# Side-chain replacements in a minibinder against a DUF3598 domain-containing protein

A methionine, with its flexible, sulfur-bearing side chain, lies among the β-strands that form most of the site studied here. The target is a DUF3598 domain-containing protein from Actinomycetes, possibly a single domain of it, and the binder is a 93-residue minibinder. Every structure and binding outcome described here is computed, not measured.

Target sequence: MTIAEILQRTSGVWEGTYTVLDAEGELLERFASRQEGLMEGTDWTEKVVYLRDGSEPEVRYYRAVVDGDSVEFVDDEMWGTTLRAGGQAILFTFGWNARPQERIVEMSMADGDYRTRLWQHFENGALSRLTMVEERRLPGAEPERWYTPPAAGETASA

Starting binder sequence: SEAERLADEVLDAAAEALAEVLRERLERASDEEAARLSLSFVILSPDDDAPVVAVFGYARALPDGTIRVHVSLLYEDEDGRPRLRYRVVDYPR

Predicted starting complex, target first:
């Protein structure tokens, strides 16, 4: 199964919990989340909502072009690459253009309506945080379509 | 469960191995180098059918000489559901 096929199978709306630990293993925060993923042709889009008590929701949008095992992030704020791990797991390595000292390694695996993700956060090559994500798909919920692919014969813009 | 027992065995083995590697490097390090020494790794299962998918590890020495190891395991439980198991283990120098 290719990365594109795995992402197609994991399209939908996911609710879960993020648990963030520091490099000492102590809990830094725990908060609720919603992740919406949509695969249309070779366009993968995400909307992620972080729901922290006492704060406005933090909303992030990501887009990638996905073809077989090839993944190219086209967000101007981030870079990333992927590897297919064993089974149906995907390994992501990504970071932020504005924070070149940071790198995140994420492993993601889904089976039906259950998904588990793990992020190792590195700063200058040293582990700084660990984020554990446990999610369940919301049946019948539709992901928001916030990106419209260009019509046939048009060139996609960045 | 059988998957949980296997997961614990893999975590224990990975943590002990990482602690031993760090201990050996600490034996060669100055006190200053030891304060900054850490190791990290990811091991991916080569077998698509294996219940263990990936092992993540990170280890460093604490100021008192204790070796602290973080190990994480992504695995499939007996129902085929993806699970994460995480452990912080301290070892003597």
């Amino acid at each position: 199964m290719t990365i594109a096929e795995i992402l197609q199978r994991t399209s939908g709306v996911w609710e879960g919990t993020y648990t963030v630990l520091d490099a000492e293993g102590e809990l830094l925060e725990r908060f609720a989340s919603r992740q919406e993923g949509l695969m249309e042709g070779t366009d993968w889009t995400e909307k992620v909502v972080y729901l922290r008590d006492g704060s406005e929701p933090e909303v992030r949008y990501y887009r990638a072009v996905v073809d077989g095992d090839s993944v190219e992030f086209v967000d101007d704020e981030m870079w990333g690459t992927t590897l297919r791990a064993g089974g149906q797991a995907i390994l992501f390595t990504f970071g932020w253009n504005a924070r070149p000292q940071e790198r995140i390694v994420e492993m993601s695996m889904a089976d039906g309506d259950y998904r588990t993700r793990l992020w190792q956060h590195f700063e200058n090559g040293a582990l700084s945080r660990l984020t554990m994500v446990e999610e369940r798909r919301l049946p019948g919920a539709e992901p928001e379509r916030w990106y419209t692919p260009p019509a046939a014969g048009e060139t996609a813009s960045a | 469960s059988e998957a949980e027992r296997l997961a614990d065995e893999v975590l224990d083995a990975a943590a002990e191995a990482l602690a031993e590697v760090l201990r050996e490097r600490l034996e060669r390090a100055s006190d200053e180098e030891a304060a900054r020494l850490s190791l990290s790794f990811v091991i991916l299962s080569p077998d698509d059918d294996a219940p263990v998918v990936a092992v993540f590890g990170y280890a460093r020495a604490l100021p008192d000489g204790t070796i602290r190891v973080h190990v994480s395991l992504l695995y499939e439980d007996e129902d085929g559901r993806p699970r994460l198991r995480y452990r912080v283990v301290d070892y003597p120098r």

Each step alters the current lead, meaning the best binder so far, and is compared with it.

## 1. p.Phe56Ala

What p.Phe56Ala does to predicted binding is strengthen it. The starting binder cannot be placed reliably on the target, whereas the variant docks with Ala56, in its second strand, against target Met107. The phenylalanine ring is probably too bulky for this close approach. The variant becomes the current lead.

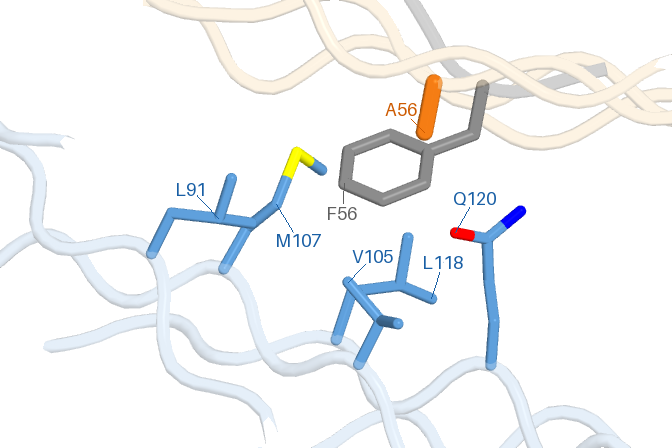
The p.Phe56Ala replacement, with the old side chain in gray, the new one in orange and target residues, including Met107, Leu118 and Gln120, in blue. These views use one predicted model apiece and draw its polar contacts as dashes; the text follows the consensus of the predictions, so the two can differ.

## 2. p.Leu44Pro

Assessed against the target, the p.Leu44Pro variant is predicted to bind far less strongly than the current lead. Leu44, in the binder's first strand, rests on target Arg84 and Ala85; with proline, no dependable complex emerges. Proline lacks both leucine's reach and a backbone NH, so packing and strand geometry may both suffer. Leu44 stays.

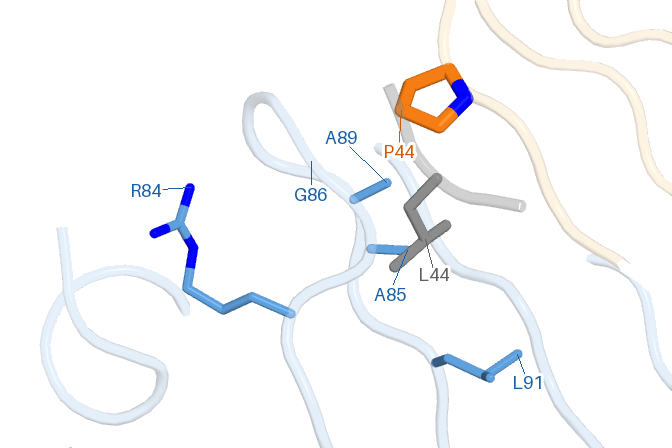
The p.Leu44Pro replacement beside target Arg84, Ala85 and Leu91.

## 3. p.Leu84Tyr

If we introduce p.Leu84Tyr, what we see is tighter modelled binding. Leu84, in the binder's fourth strand, contacts target Thr116, Leu118 and Met132. Tyrosine keeps these partners and reaches target Glu134, suggesting that a ring with a polar tip suits this border between nonpolar and charged surface. Binder Leu74 and Pro82 also gain packing. Tyr84 is carried forward.

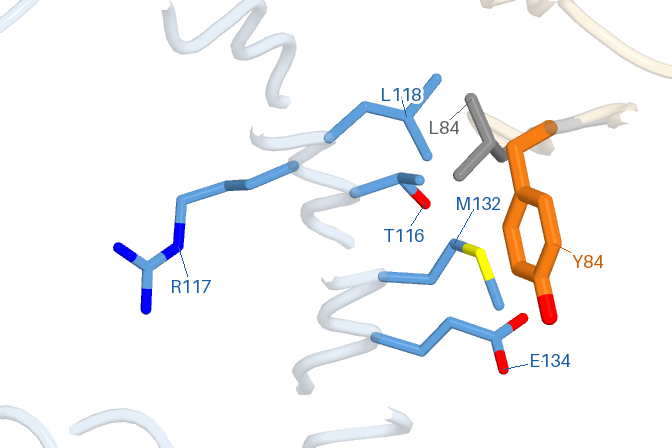
The p.Leu84Tyr replacement with target Thr116, Leu118, Met132 and Glu134.

## 4. p.Tyr84His

The p.Tyr84His replacement leaves predicted binding about as it is. Histidine still lies against target Leu118, Met132 and Glu134, and it hydrogen-bonds to target Thr116, while other contacts come and go. Either polar ring appears to serve, and the current lead keeps tyrosine.

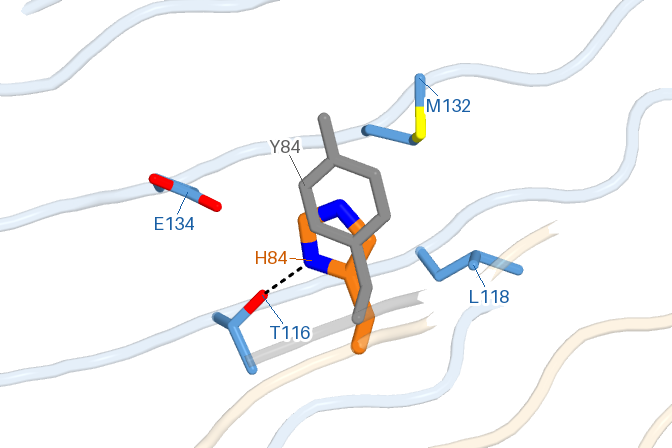
The p.Tyr84His replacement with target Thr116, Leu118, Met132 and Glu134.

## 5. p.Glu76Lys

The p.Glu76Lys variant is computed to bind more strongly than the current lead. Both side chains, in the binder's third strand, lean on target Met109, but glutamate puts a negative charge near target Asp111. Relief of that repulsion is the likely benefit. A salt bridge also appears between binder Arg83 and target Glu134. Lys76 is adopted.

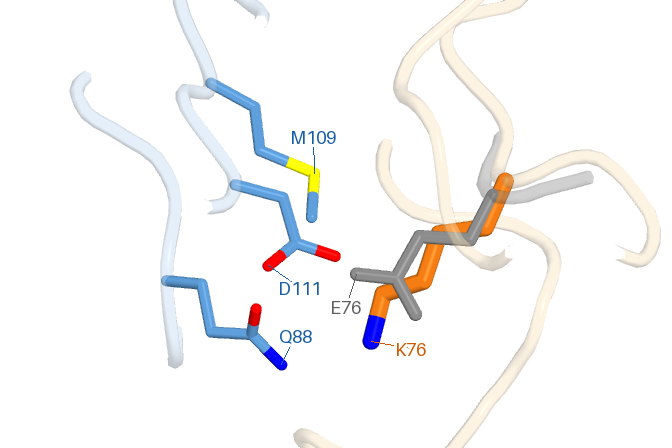
The p.Glu76Lys replacement near target Gln88, Met109 and Asp111.

## 6. p.Gly80Ser

If we make p.Gly80Ser, we can expect roughly steady binding. Glycine and serine alike only graze target Asp111 from the binder's fourth strand. The salt bridge from binder Arg83 to target Glu134 disappears without evident cost, suggesting that it contributes little. Gly80 remains.

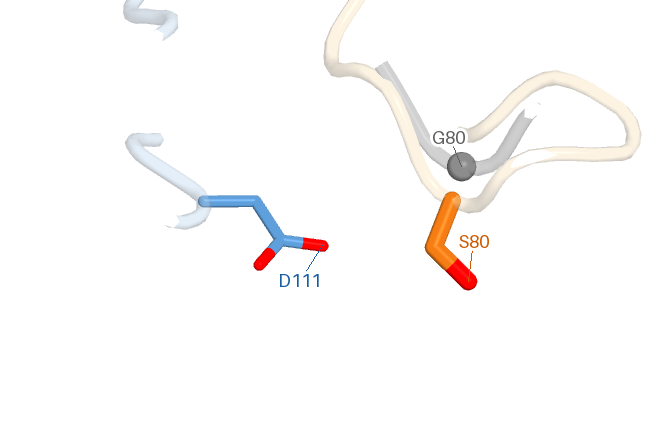
The p.Gly80Ser replacement next to target Asp111.

## 7. p.Leu44Gly and p.Lys76Leu

What p.Leu44Gly and p.Lys76Leu together do to predicted binding is weaken it greatly. Binder Leu44 lies against target Arg84, whereas glycine merely brushes target Ala85 and Leu91. Binder Leu76 preserves lysine's contact with target Met109, and binder Asp48 gains a salt bridge to target Arg84. Lost nonpolar bulk at position 44 is a plausible cause, but neither replacement is tested alone. Both are discarded.

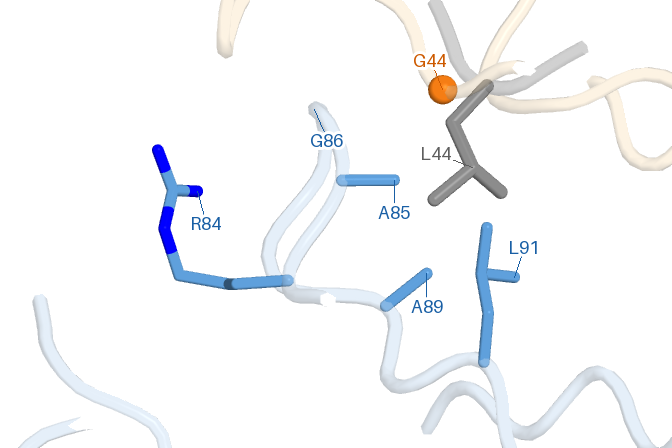
The p.Leu44Gly replacement beside target Arg84, Ala85 and Leu91.

## 8. p.Pro82Phe

For the p.Pro82Phe variant, computed binding is much weaker than for the current lead. Pro82, in the binder's fourth strand, nestles among target Met109, Tyr114, Arg115 and Thr116, with a backbone hydrogen bond to Thr116. The phenylalanine variant has no reliable docked arrangement, perhaps because the large ring cannot fit where the chains run so close. Pro82 is retained.

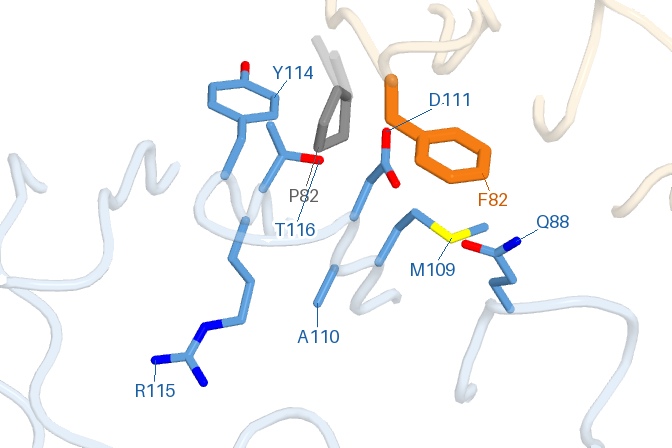
The p.Pro82Phe replacement among target Met109, Tyr114, Arg115 and Thr116.

## 9. p.Tyr58Lys

If we introduce p.Tyr58Lys, the prediction is far looser binding. Tyr58, in the binder's second strand, covers target Phe122, Ala126 and Leu127; with lysine, the binder's placement becomes uncertain. A flexible, charged side chain is presumably a poor substitute for an aromatic ring on this hydrophobic patch. Tyr58 stays.

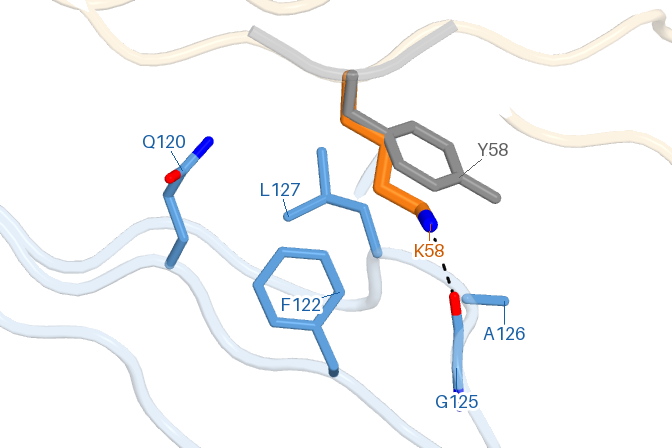
The p.Tyr58Lys replacement with target Phe122, Ala126 and Leu127.

## 10. p.Arg5Ala

What p.Arg5Ala does to modelled binding is weaken it sharply. Neither residue, in the binder's first helix, touches the target consistently. Binder Leu74 loses contact with target Met109, but the contacts do not explain so large an effect. Arg5 is kept.

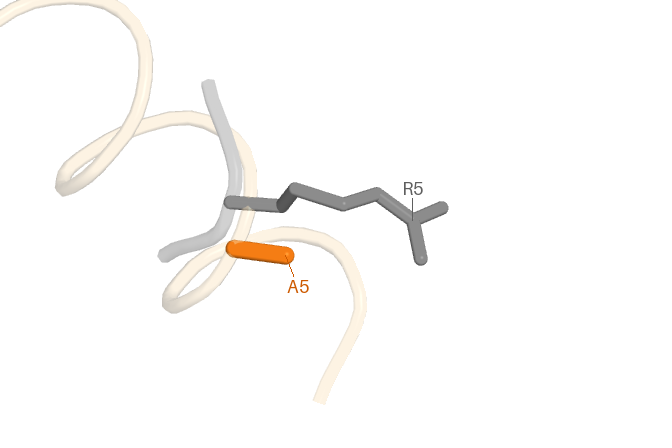
The p.Arg5Ala replacement, with no target residue near enough to be drawn.

## 11. p.Val88Ile

The p.Val88Ile variant is expected to bind more strongly than the current lead. Val88, in the binder's fourth strand, scarcely reaches Glu24 and Gly25 in a target loop, while isoleucine settles against Glu24. Its extra carbon probably closes a small gap. Binder Leu74 also trades target Met109 for Leu118, and binder Arg83 loses its salt bridge. Ile88 joins the current lead.

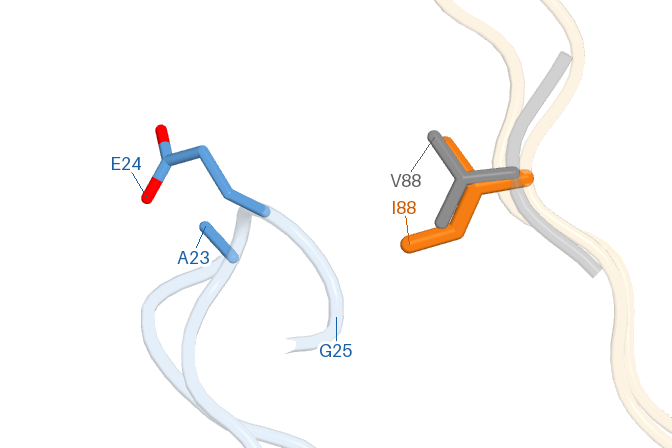
The p.Val88Ile replacement beside target Ala23, Glu24 and Gly25.

## 12. p.Leu74Phe

With p.Leu74Phe, what we see is much looser predicted binding. Leu74, in the binder's third strand, sits against target Met107, Ser108, Thr116 and Leu118. Phenylalanine touches all of these and adds target Met109 and Arg117. Wider contact need not mean a better fit, and the rigid ring may crowd a space that leucine already fills. Leu74 remains.

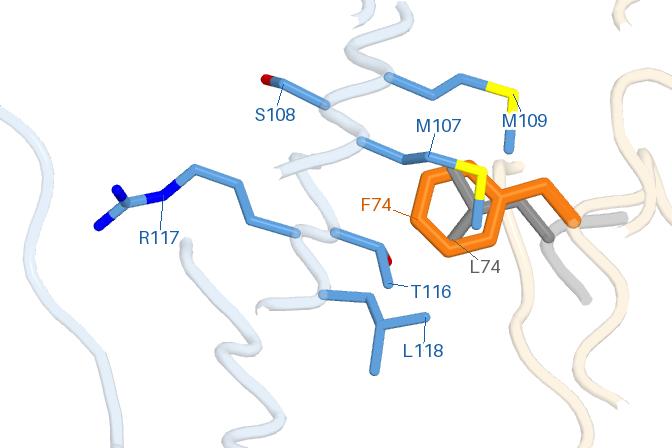
The p.Leu74Phe replacement among target Met107, Met109, Thr116 and Leu118.

## 13. p.Lys76Pro

The p.Lys76Pro replacement leaves computed binding essentially unchanged. Proline maintains the contact with target Met109, amid some rearrangement around the binder's first strand. Because an uncharged residue does as well as lysine, the gain in step 5 probably reflects removal of the acid more than addition of a positive charge. The current lead keeps Lys76.

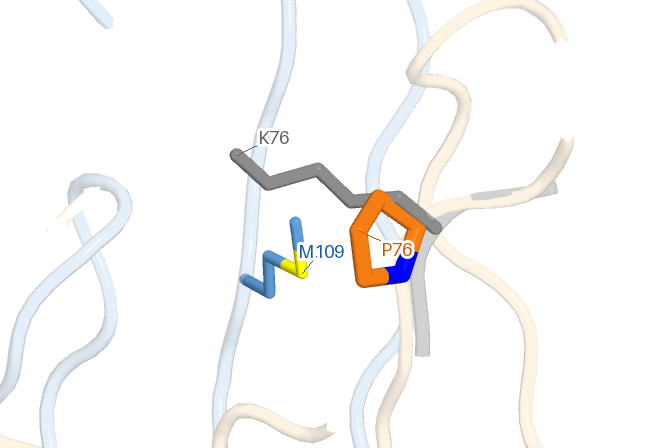
The p.Lys76Pro replacement next to target Met109.

## 14. p.His70Val and p.Tyr86Val

The variant carrying p.His70Val and p.Tyr86Val is predicted to bind more strongly than the current lead. In the binder's third strand, His70 touches target Ala23 and Leu127 and hydrogen-bonds to the Ala23 backbone; Val70 instead meets target Leu127 and Leu130. In the fourth strand, Tyr86 contacts target Leu21 and Leu130, whereas Val86 contacts target Met132.

Hydrogen bonds also form from the backbone of binder Ser45 to that of target Gly86, and from the backbone of binder Ala56 to target Gln120. Compact, strand-favoring valines may let the sheet seat more closely, although their separate contributions are unknown. Both are carried forward.

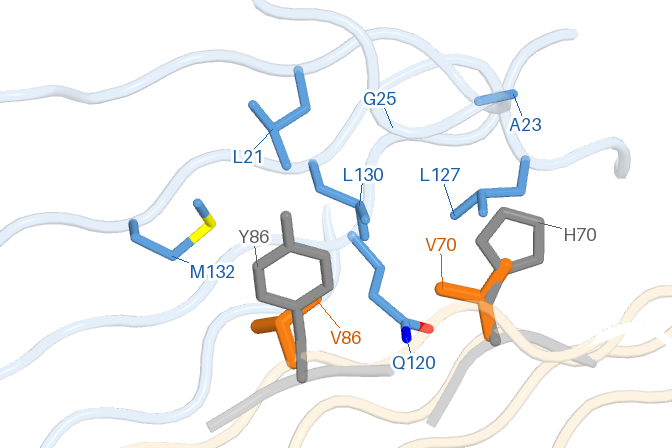
The p.His70Val and p.Tyr86Val replacements with target Leu21, Ala23, Leu127, Leu130 and Met132.

## 15. p.Ala54Leu

If we introduce p.Ala54Leu, modelled binding holds about steady. Ala54, in the binder's second strand, touches target Met107, and leucine additionally reaches target Ala85. There seems to be room for the larger side chain but little reward for it, so Ala54 stays.

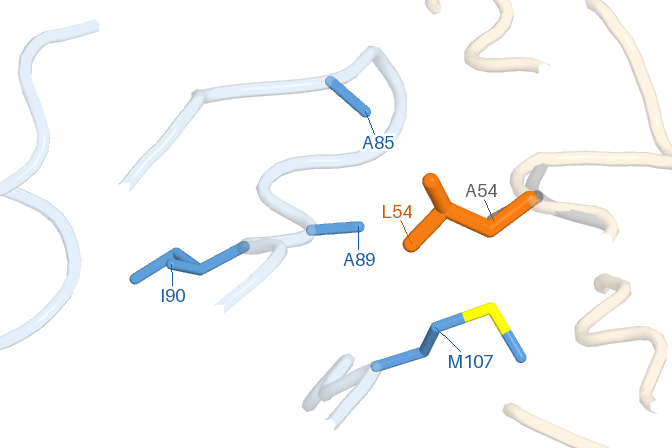
The p.Ala54Leu replacement near target Ala85 and Met107.

## The resulting design and the target's preferences

The best design overall is the one from step 14, combining p.Phe56Ala, p.His70Val, p.Glu76Lys, p.Leu84Tyr, p.Tyr86Val and p.Val88Ile. Its interface is modelled with confidence, and its predicted binding is far stronger than that of the starting binder.

Final binder sequence: SEAERLADEVLDAAAEALAEVLRERLERASDEEAARLSLSFVILSPDDDAPVVAVAGYARALPDGTIRVVVSLLYKDEDGRPRYRVRIVDYPR

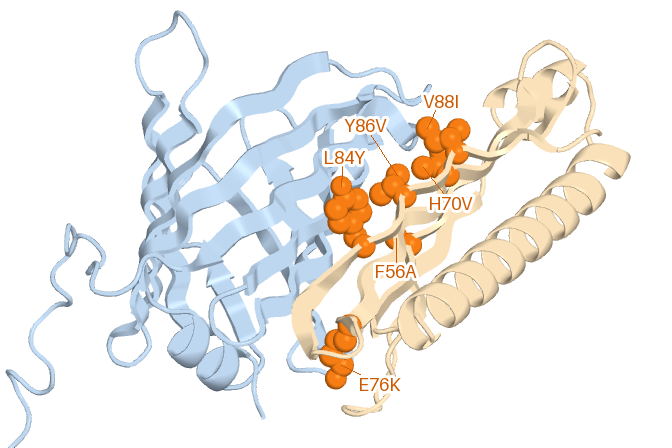
The whole final complex, with the target in pale blue, the binder in pale orange and side chains that differ from the start as orange spheres.

The predictions favor a binder that lays a largely nonpolar sheet across the target's strands, with modest side chains in the middle. Binder Ala56 and Leu74 cover target Met107, and binder Pro82 fits beside target Tyr114 and Thr116. Hydrogen bonds supplement this packing, including those from binder Ser72 to target Gln120 and from binder Arg81 to target Tyr114.

Around this center, the favored binder has leucine at 44 against target Leu83, Ala85 and Leu91, tyrosine at 58 over target Phe122, and a polar ring at 84 reaching target Glu134. Valines at 70 and 86, tested only as a pair, and isoleucine at 88 complete the face. Position 54 accepts alanine or leucine, and position 76 accepts lysine or proline.

In the binder, the predictions argue against phenylalanine at 56, 74 or 82, lysine at 58, proline and possibly glycine at 44, and an acid at 76 near target Asp111. They also favor keeping binder Arg5, although it makes no lasting contact with the target.